# Mutating a minibinder against a tail assembly protein

The target is a tail assembly protein from Alphaproteobacteria.

Target sequence: MPSLTVCHPAPDGWSTPYVGIPFVDGGRDRAGCDCWGLVHLVYREVIGINLPTYGEISAHDVARVTERIREDSAGAPWLPVTGAPRPFDVLVMRGKPLHVGVMVDAAHVLHVEAATSAVIVPVSRAPQVRWRREGTFRHEALA

Starting binder sequence: DDARDYTLDLSGRFGYLLHIEVDLDGEEGEAYNPAPSYEQALEQVPQFARMMLDVARDAGLSPDSVRIRYRIERVPVKQ

Backbone model:
Amino acid sequence: MPSLTVCHPAPDGWSTPYVGIPFVDGGRDRAGCDCWGLVHLVYREVIGINLPTYGEISAHDVARVTERIREDSAGAPWLPVTGAPRPFDVLVMRGKPLHVGVMVDAAHVLHVEAATSAVIVPVSRAPQVRWRREGTFRHEALA
Amino acid sequence: DDARDYTLDLSGRFGYLLHIEVDLDGEEGEAYNPAPSYEQALEQVPQFARMMLDVARDAGLSPDSVRIRYRIERVPVKQ
């Protein structure tokens, strides 16, 4: 596989085939994903980034990027996004547990929650996102 | 912007569409979520309700600040 610092160009419509993947706790493939598993699957399949396999990257790890910058501890490769989101940015949402999704474009997020299948929703209006946003994070290889 | 049409284009493999509207203290939100059955669409509504009550509590708002309307419609399955 080519260099980990060079990502594959995303084809148009890359996100559509993920719609409908059922929620499976701990799942990380097309037969079923949990929220992080869907992000992991997209990164691997669409852009060729294999997120760490020995420690599952969780919503907590992504959400703690800002705190880790101040604390200088071993960290995930995530940069906070303060401007408009871009495809593949990870959106973190409040919840118990914390929830994540992957941005499709500046306005839409692909995500899957328990009792649902994967869906693309507008971040500005969808209730599951609109009032729950905690932050948006970009993988350093895509900066 | 046409969230329903966007969702229908992506969800042609599902036979049902949940339209859910939430008002939180006068601010409106809505989503269209596909489902393979009426029951699976309906099961999402309590999840939205619990989520929104948590959001309201975290914002210092009473449960009465949350209003939810929904409908479930059958949609053609496309392949």
């Amino acid at each position: 596989m080519p260099s980990l610092t060079v990502c594959h160009p995303a084809p148009d419509g890359w996100s559509t085939p993920y719609v409908g993947i059922p929620f499976v706790d701990g799942g990380r493939d097309r037969a079923g994903c949990d929220c992080w598993g869907l992000v992991h699957l997209v990164y691997r399949e669409v852009i060729g980034i294999n997120l760490p396999t020995y420690g599952e990257i969780s919503a907590h790890d992504v959400a703690r990027v800002t705190e880790r910058i101040r604390e200088d501890s071993a960290g995930a490769p995530w940069l906070p996004v303060t401007g408009a989101p871009r495809p593949f940015d990870v959106l973190v949402m409040r919840g118990k547990p914390l929830h994540v999704g992957v941005m499709v474009d500046a306005a839409h997020v692909l995500h899957v929650e328990a009792a649902t299948s994967a869906v693309i929703v507008p971040v500005s209006r969808a209730p599951q996102v609109r009032w729950r946003r905690e932050g948006t994070f970009r993988h350093e290889a895509l900066a | 912007d046409d969230a329903r049409d966007y969702t229908l284009d992506l969800s042609g493999r599902f036979g049902y569409l949940l339209h859910i509207e939430v008002d939180l203290d006068g601010e409106e939100g809505e989503a269209y979520n596909p489902a393979p059955s009426y029951e699976q669409a309906l099961e999402q509504v309590p999840q939205f309700a619990r989520m929104m009550l948590d959001v309201a509590r975290d914002a210092g708002l009473s449960p009465d600040s949350v209003r939810i309307r929904y409908r479930i419609e059958r949609v053609p399955v496309k392949q």

All structures and binding outcomes here are computer predictions rather than measurements.

## The second helix and second strand

The first candidate carries Gln47→Trp in the binder's second helix, where the glutamine only grazes target Ala114 and Ala115. With this mutation, the starting design is predicted to be outperformed as a binder. Trp47 packs against target Glu113, Ala115 and Gln128, so the broad indole ring probably covers surface that glutamine leaves open. This candidate becomes the working design.

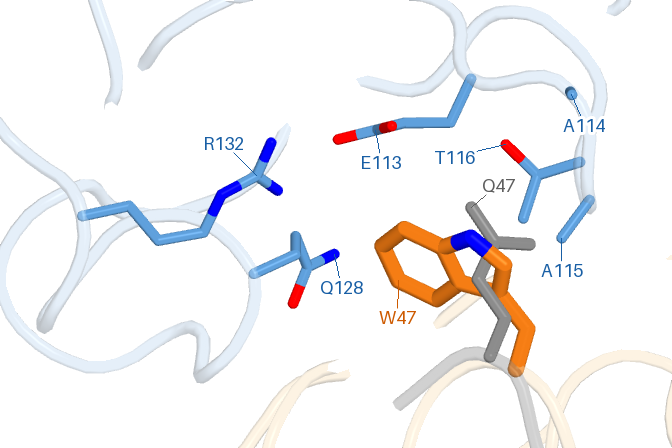
Gln47→Trp, with the old side chain in gray, the new one in orange, and target residues including Glu113, Ala115 and Gln128 in blue. Each close-up shows one of several predicted models, with close polar atoms joined by dashes; the discussion ignores those that don't recur across predictions.

Tyr32→Trp enlarges a second-strand residue that has no steady contact with the target. Predicted recognition of the target is about the same. The tryptophan finds no partner either, which suggests that a larger ring adds little where it cannot reach the target. Tyr32 stays.

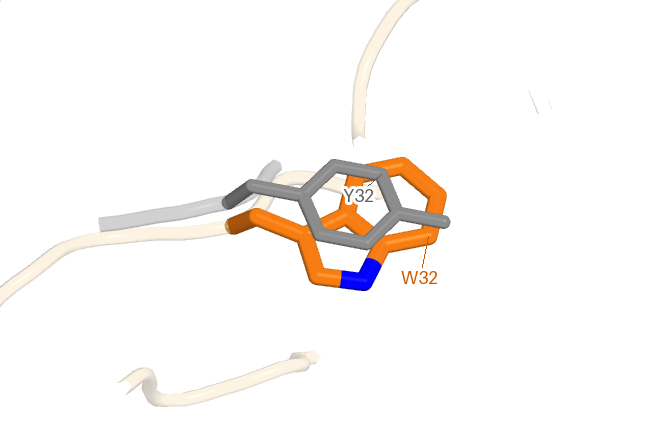
Tyr32→Trp, with no target residue near enough to draw.

The next candidate combines Ala31→Ser and Phe48→Tyr. The alanine rests on target Ala126, and the phenylalanine on target Pro127 and Gln128. The modelled interaction is strengthened, and both mutations join the working design. Both new residues keep the old packing, and Tyr48 adds a hydrogen bond to target Gln128. That bond is a plausible source of the gain, although neither mutation is tested alone.

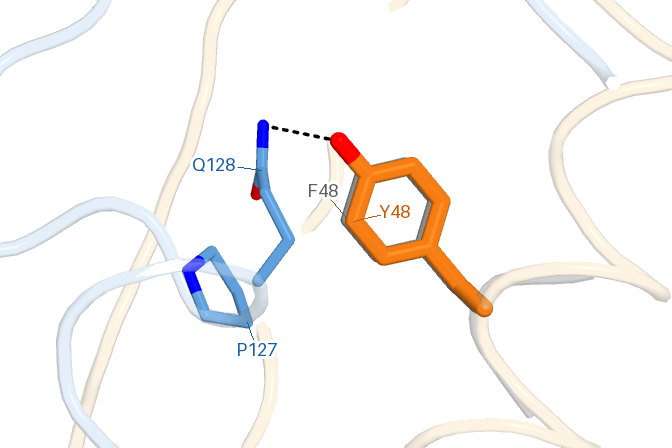
Phe48→Tyr beside target Pro127 and Gln128.

## Across the helices and strands

Arg4→Tyr replaces a charged residue of the first helix that makes no lasting target contact. If it goes ahead, the working design is expected to be matched as a binder. Tyr4 also stays clear of the target, which may be why trading charge for an aromatic ring matters so little. Arg4 is retained.

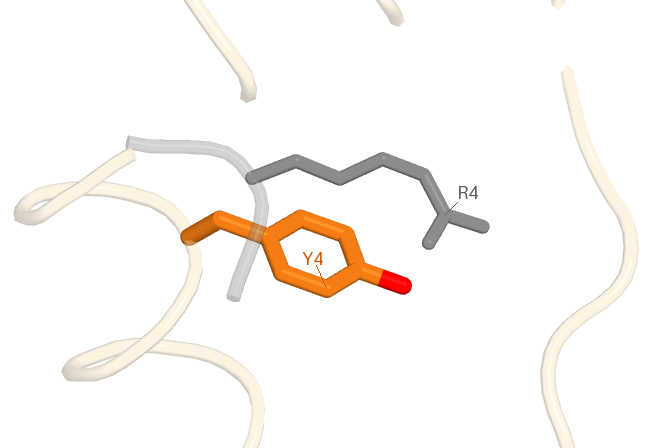
Arg4→Tyr, with no target residue close enough to show.

Arg4→Tyr returns together with Gly29→Ala. Arg4 has no steady partner, while the second-strand glycine lightly brushes target Arg125, Pro127, Arg130 and Trp131. Predicted recognition is poorer, and the pair is dropped. Ala29 packs against target Pro127 and Trp131, but binder Glu30 loses its packing on target Arg125 and its backbone hydrogen bond to target Ala126. The added methyl may nudge a closely fitted strand out of place, though its effect is seen only alongside Tyr4.

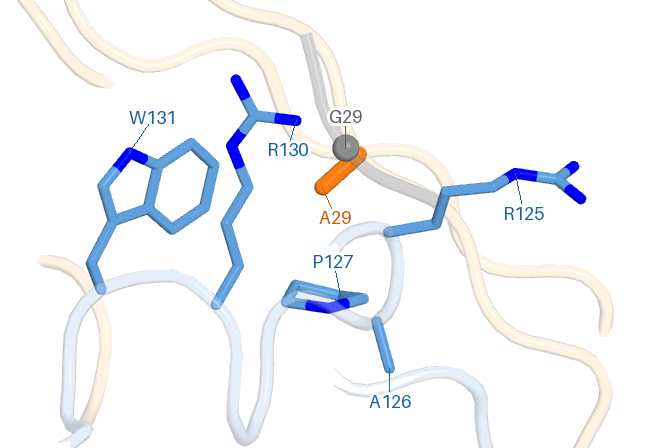
Gly29→Ala among target Arg125, Ala126, Pro127, Arg130 and Trp131.

Ala59→Phe puts a ring on the second helix, where alanine has no stable target contact. The computed interaction is preserved. Phe59 does reach target Trp131, but this extra, perhaps peripheral, contact brings no clear benefit, and the working design keeps Ala59.

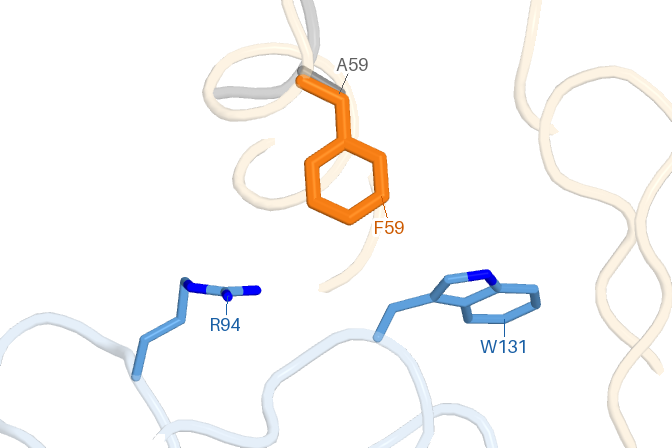
Ala59→Phe near target Arg94 and Trp131.

Arg4→Tyr is now paired with Asn33→Leu. Arg4 lies off the interface, and Asn33, on the second strand, just skims target Val119 and Val121. Against this pair, the working design is predicted to remain the better binder. Leu33 makes only glancing contact with target Val119 and Gln128, while packing is lost between binder Tyr6 and target His108, and between binder Met51 and target Pro127. Leucine may give up a polar group without gaining real burial, but it is not tested separately.

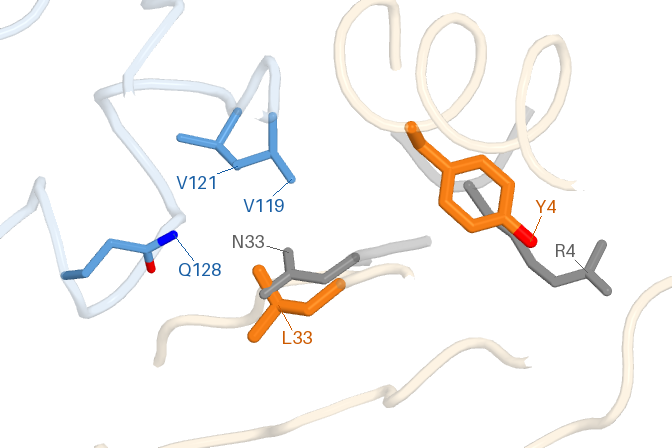
Asn33→Leu and Arg4→Tyr, with target Val119, Val121 and Gln128.

Leu24→Ala and Pro36→Arg come together. Leu24, on the first strand, lies against target Trp131, and the loop proline has no steady partner. Predicted recognition is far poorer, and neither mutation is kept. Ala24 still touches Trp131, Arg36 scarcely reaches target Gly20, and binder Glu30 loses its backbone bond to target Ala126. Thinner cover over the tryptophan and the loss of proline's rigidity could both contribute.

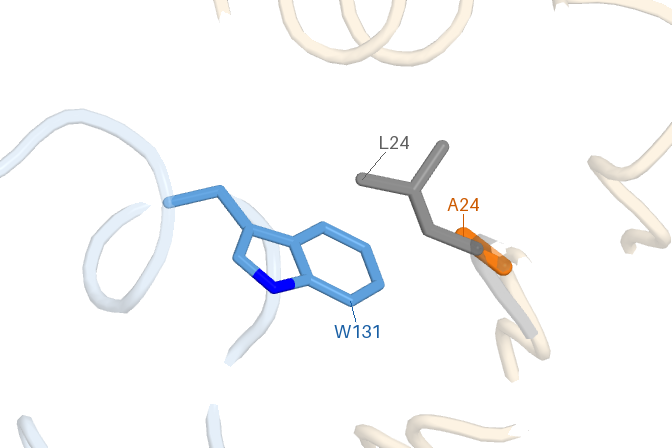
Leu24→Ala beside target Trp131.

Asn33→Tyr and Met51→Trp introduce two aromatic side chains. Asn33 is in faint contact with target Val119 and Val121, whereas Met51, on the second helix, fits against target Pro127, Gln128 and Arg132. The modelled interaction is greatly weakened, so the working design stands. No reliable bound arrangement emerges, leaving no contacts to interpret. A rigid indole might not fit where flexible methionine does, but either mutation could be responsible.

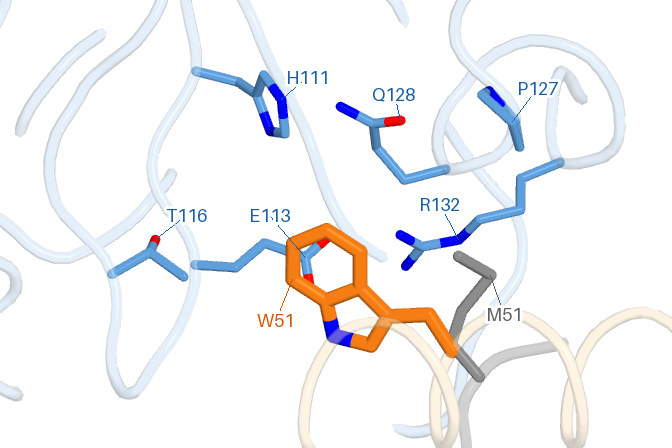
Met51→Trp with nearby target residues, including Pro127, Gln128 and Arg132.

## The first helix and the C-terminal loop

Ala3→Asp and Leu10→Lys add charges to the first helix. Ala3 has no regular target contact, and Leu10 packs against target Thr16 and Ile120. With these in place, the working design is predicted to be outperformed, and both are carried forward. Asp3 forms a salt bridge with target Arg125. Lys10 loses Thr16 but keeps Ile120, presumably through the hydrocarbon part of its side chain. The new charge pair is a likely contributor, though the credit belongs to the two mutations together.

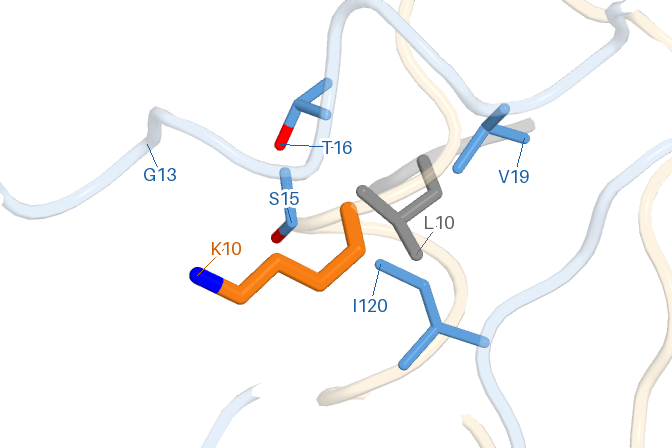
Leu10→Lys with target residues including Thr16, Val19 and Ile120.

Leu8→Arg in the first helix and Val77→Leu near the binder's C terminus alter two residues without steady target contacts. Predicted recognition is poorer, and both are set aside. Neither new residue engages the target, yet binder Lys10 loses target Ile120, and binder Phe14 trades target Val19 for Ser117. The effect appears indirect, possibly through a shift in the first helix and the loop after it.

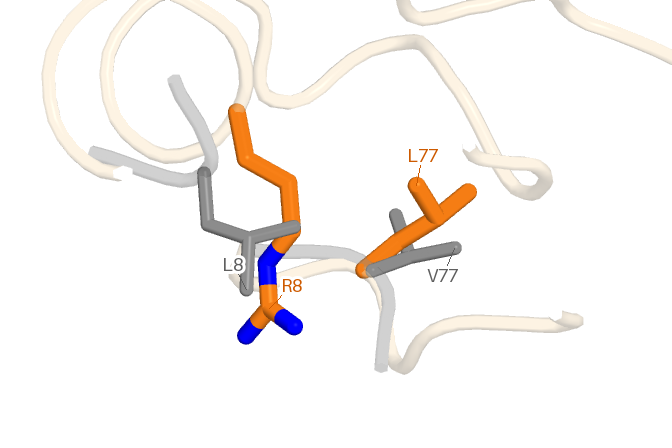
Leu8→Arg and Val77→Leu, with the old binder laid onto the new pose and no target residue near enough to draw.

## The strands facing target Arg125 to Trp131

Leu24→Ala is now tried alone, shortening a side chain that rests on target Trp131. The computed interaction is greatly weakened, so Leu24 stays. Ala24 still contacts Trp131, but a lone methyl probably buries much less of the ring. This mutation is therefore enough to cause a large predicted loss without Pro36→Arg.

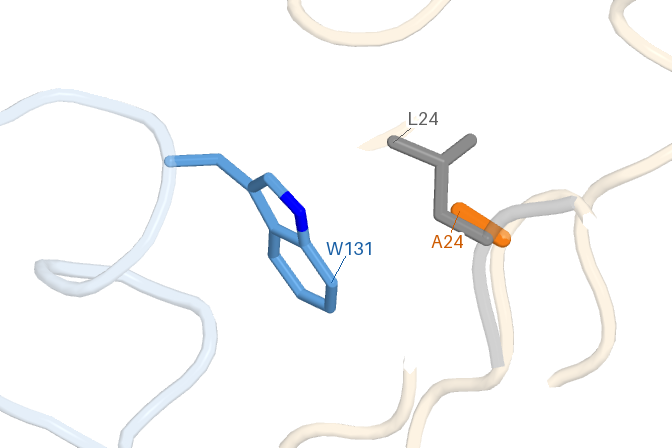
Leu24→Ala facing target Trp131.

Gly12→Ser changes a loop residue with no stable target contact, and the accompanying Val22→Leu lengthens a first-strand residue that sits on target Pro127 and Trp131. If both go ahead, the working design is expected to be the better binder, so it is kept. Ser12 gains no partner and Leu22 keeps the same two. The contacts do not explain the loss; crowding by leucine and reduced loop flexibility are both possible.

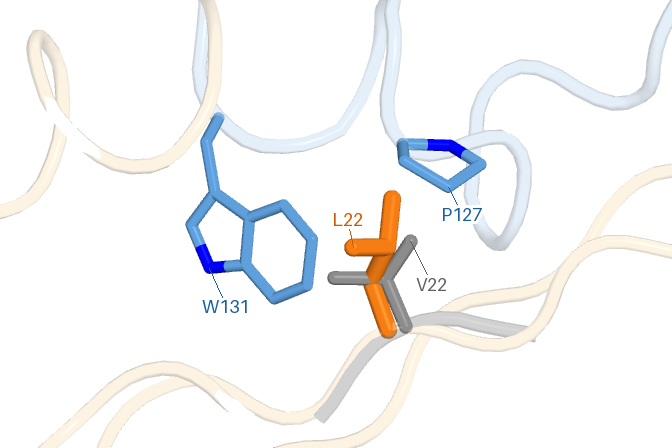
Val22→Leu beside target Pro127 and Trp131.

Glu28→Asp shortens a second-strand acid that has a backbone hydrogen bond with target Arg130. Predicted recognition is intact. Asp28 keeps that bond and adds a backbone hydrogen bond and a salt bridge with target Arg125, while binder Asp3 loses its bridge to the same arginine. The two acids seem to trade one partner with no net gain, and Glu28 remains.

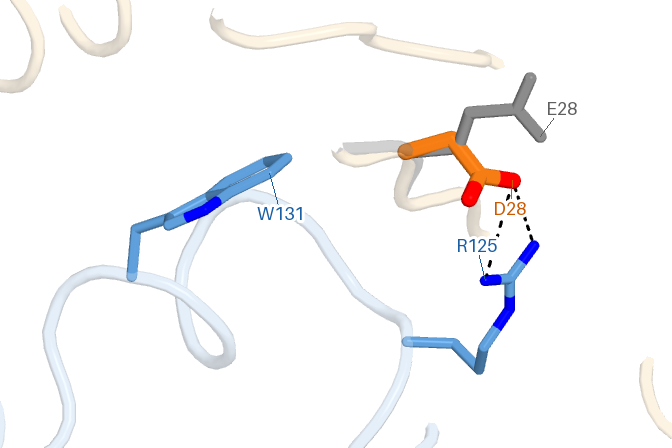
Glu28→Asp with target Arg125 and Trp131.

Leu24→Val places a medium-sized hydrophobic residue where leucine meets target Trp131. The modelled interaction is weakened, though less than with alanine, and the mutation is dropped. Val24 still touches Trp131, and contact with target Pro127 passes from binder Met51 to Met52. The order of leucine, then valine, then alanine suggests that reach and hydrophobic bulk matter here.

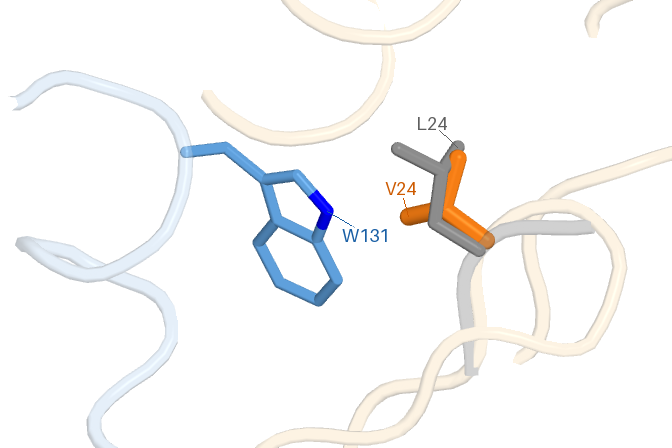
Leu24→Val next to target Trp131.

## Aromatic contacts in the second helix and a loop

Tyr48→His replaces the ring that packs against target Pro127 and Gln128 and hydrogen-bonds to the latter. Against this candidate, the working design is predicted to be the better binder by far, and Tyr48 is kept. His48 hardly reaches either residue, and binder Trp47 also loses its packing on Gln128. Binder Ser31 and Asn33 gain hydrogen bonds to that glutamine, but these apparently cannot replace the packing lost with a smaller, more polar ring.

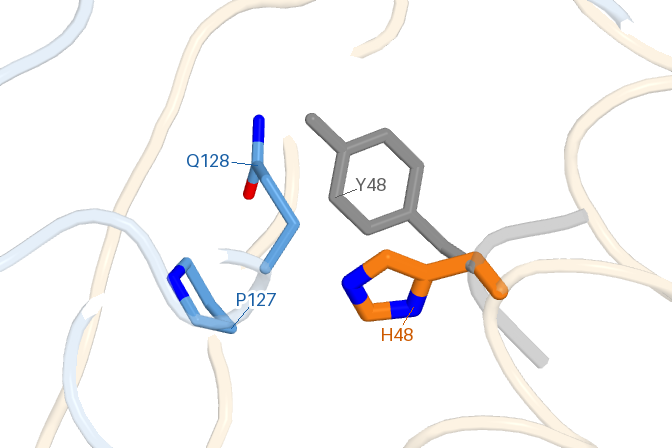
Tyr48→His beside target Pro127 and Gln128.

Phe14→Met changes a loop residue that lies on target Val19 and Gly20. Predicted recognition is essentially unchanged. Met14 covers the same two residues, suggesting that this patch accepts a sizeable nonpolar side chain whether or not it is aromatic. Phe14 stays.

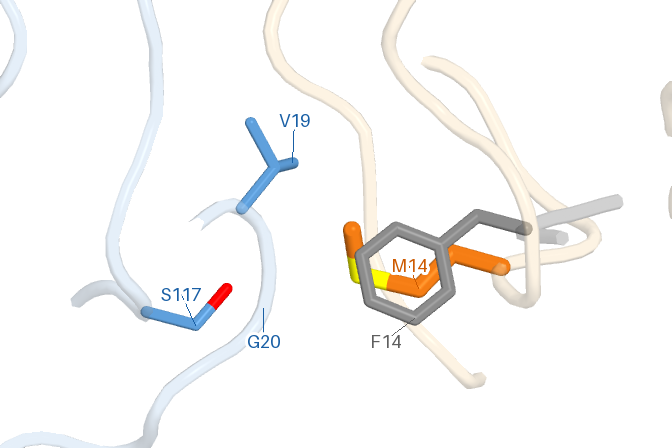
Phe14→Met near target Val19, Gly20 and Ser117.

## The whole interface

The best design overall carries Ala3→Asp, Leu10→Lys, Ala31→Ser, Gln47→Trp and Phe48→Tyr. It is predicted to bind far better than the starting design, and its interface is modelled with confidence.

Final binder sequence: DDDRDYTLDKSGRFGYLLHIEVDLDGEEGESYNPAPSYEQALEQVPWYARMMLDVARDAGLSPDSVRIRYRIERVPVKQ

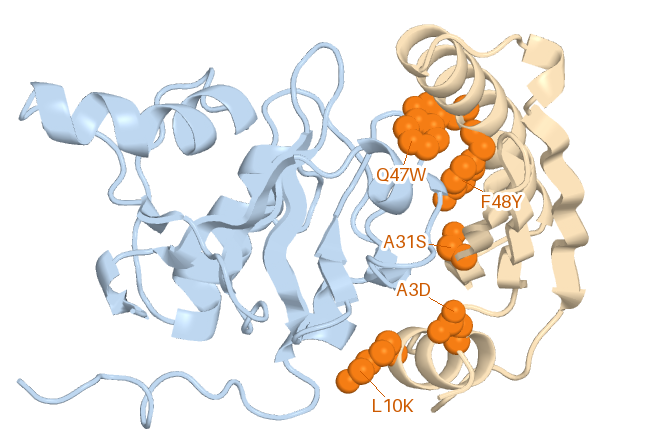
The final complex, with the target in pale blue, the binder in pale orange, and side chains that differ from the start as orange spheres.

The predictions favor a binder that closely covers target Pro127, Gln128 and Trp131. Binder Val22, Leu24, Met52 and Val55 surround the tryptophan with nonpolar side chains, and leucine is the best of those tried at position 24. On the second helix, the favored set is a broad Trp47, a Tyr48 that both packs and hydrogen-bonds, and Met51 against target Pro127, Gln128 and Arg132.

Polar contacts border this patch. Binder Glu30 pairs its backbone with target Arg125 and Ala126, and a small Ser31 sits beside it. Acids suit the target's arginines, with binder Asp3 and Glu30 meeting Arg125 and Glu27 meeting Arg130. Binder Tyr6 and Lys10 cover target Ile120, and position 14 accepts phenylalanine or methionine.

The predictions disfavor shrinking binder Leu24 or replacing Tyr48 with histidine. Added bulk at binder positions 22, 29 and 51 and replacement of Asn33 also call for caution, although that evidence comes only from paired mutations. Larger rings that cannot reach the target, or an acid that merely takes over an existing salt bridge, bring no predicted gain.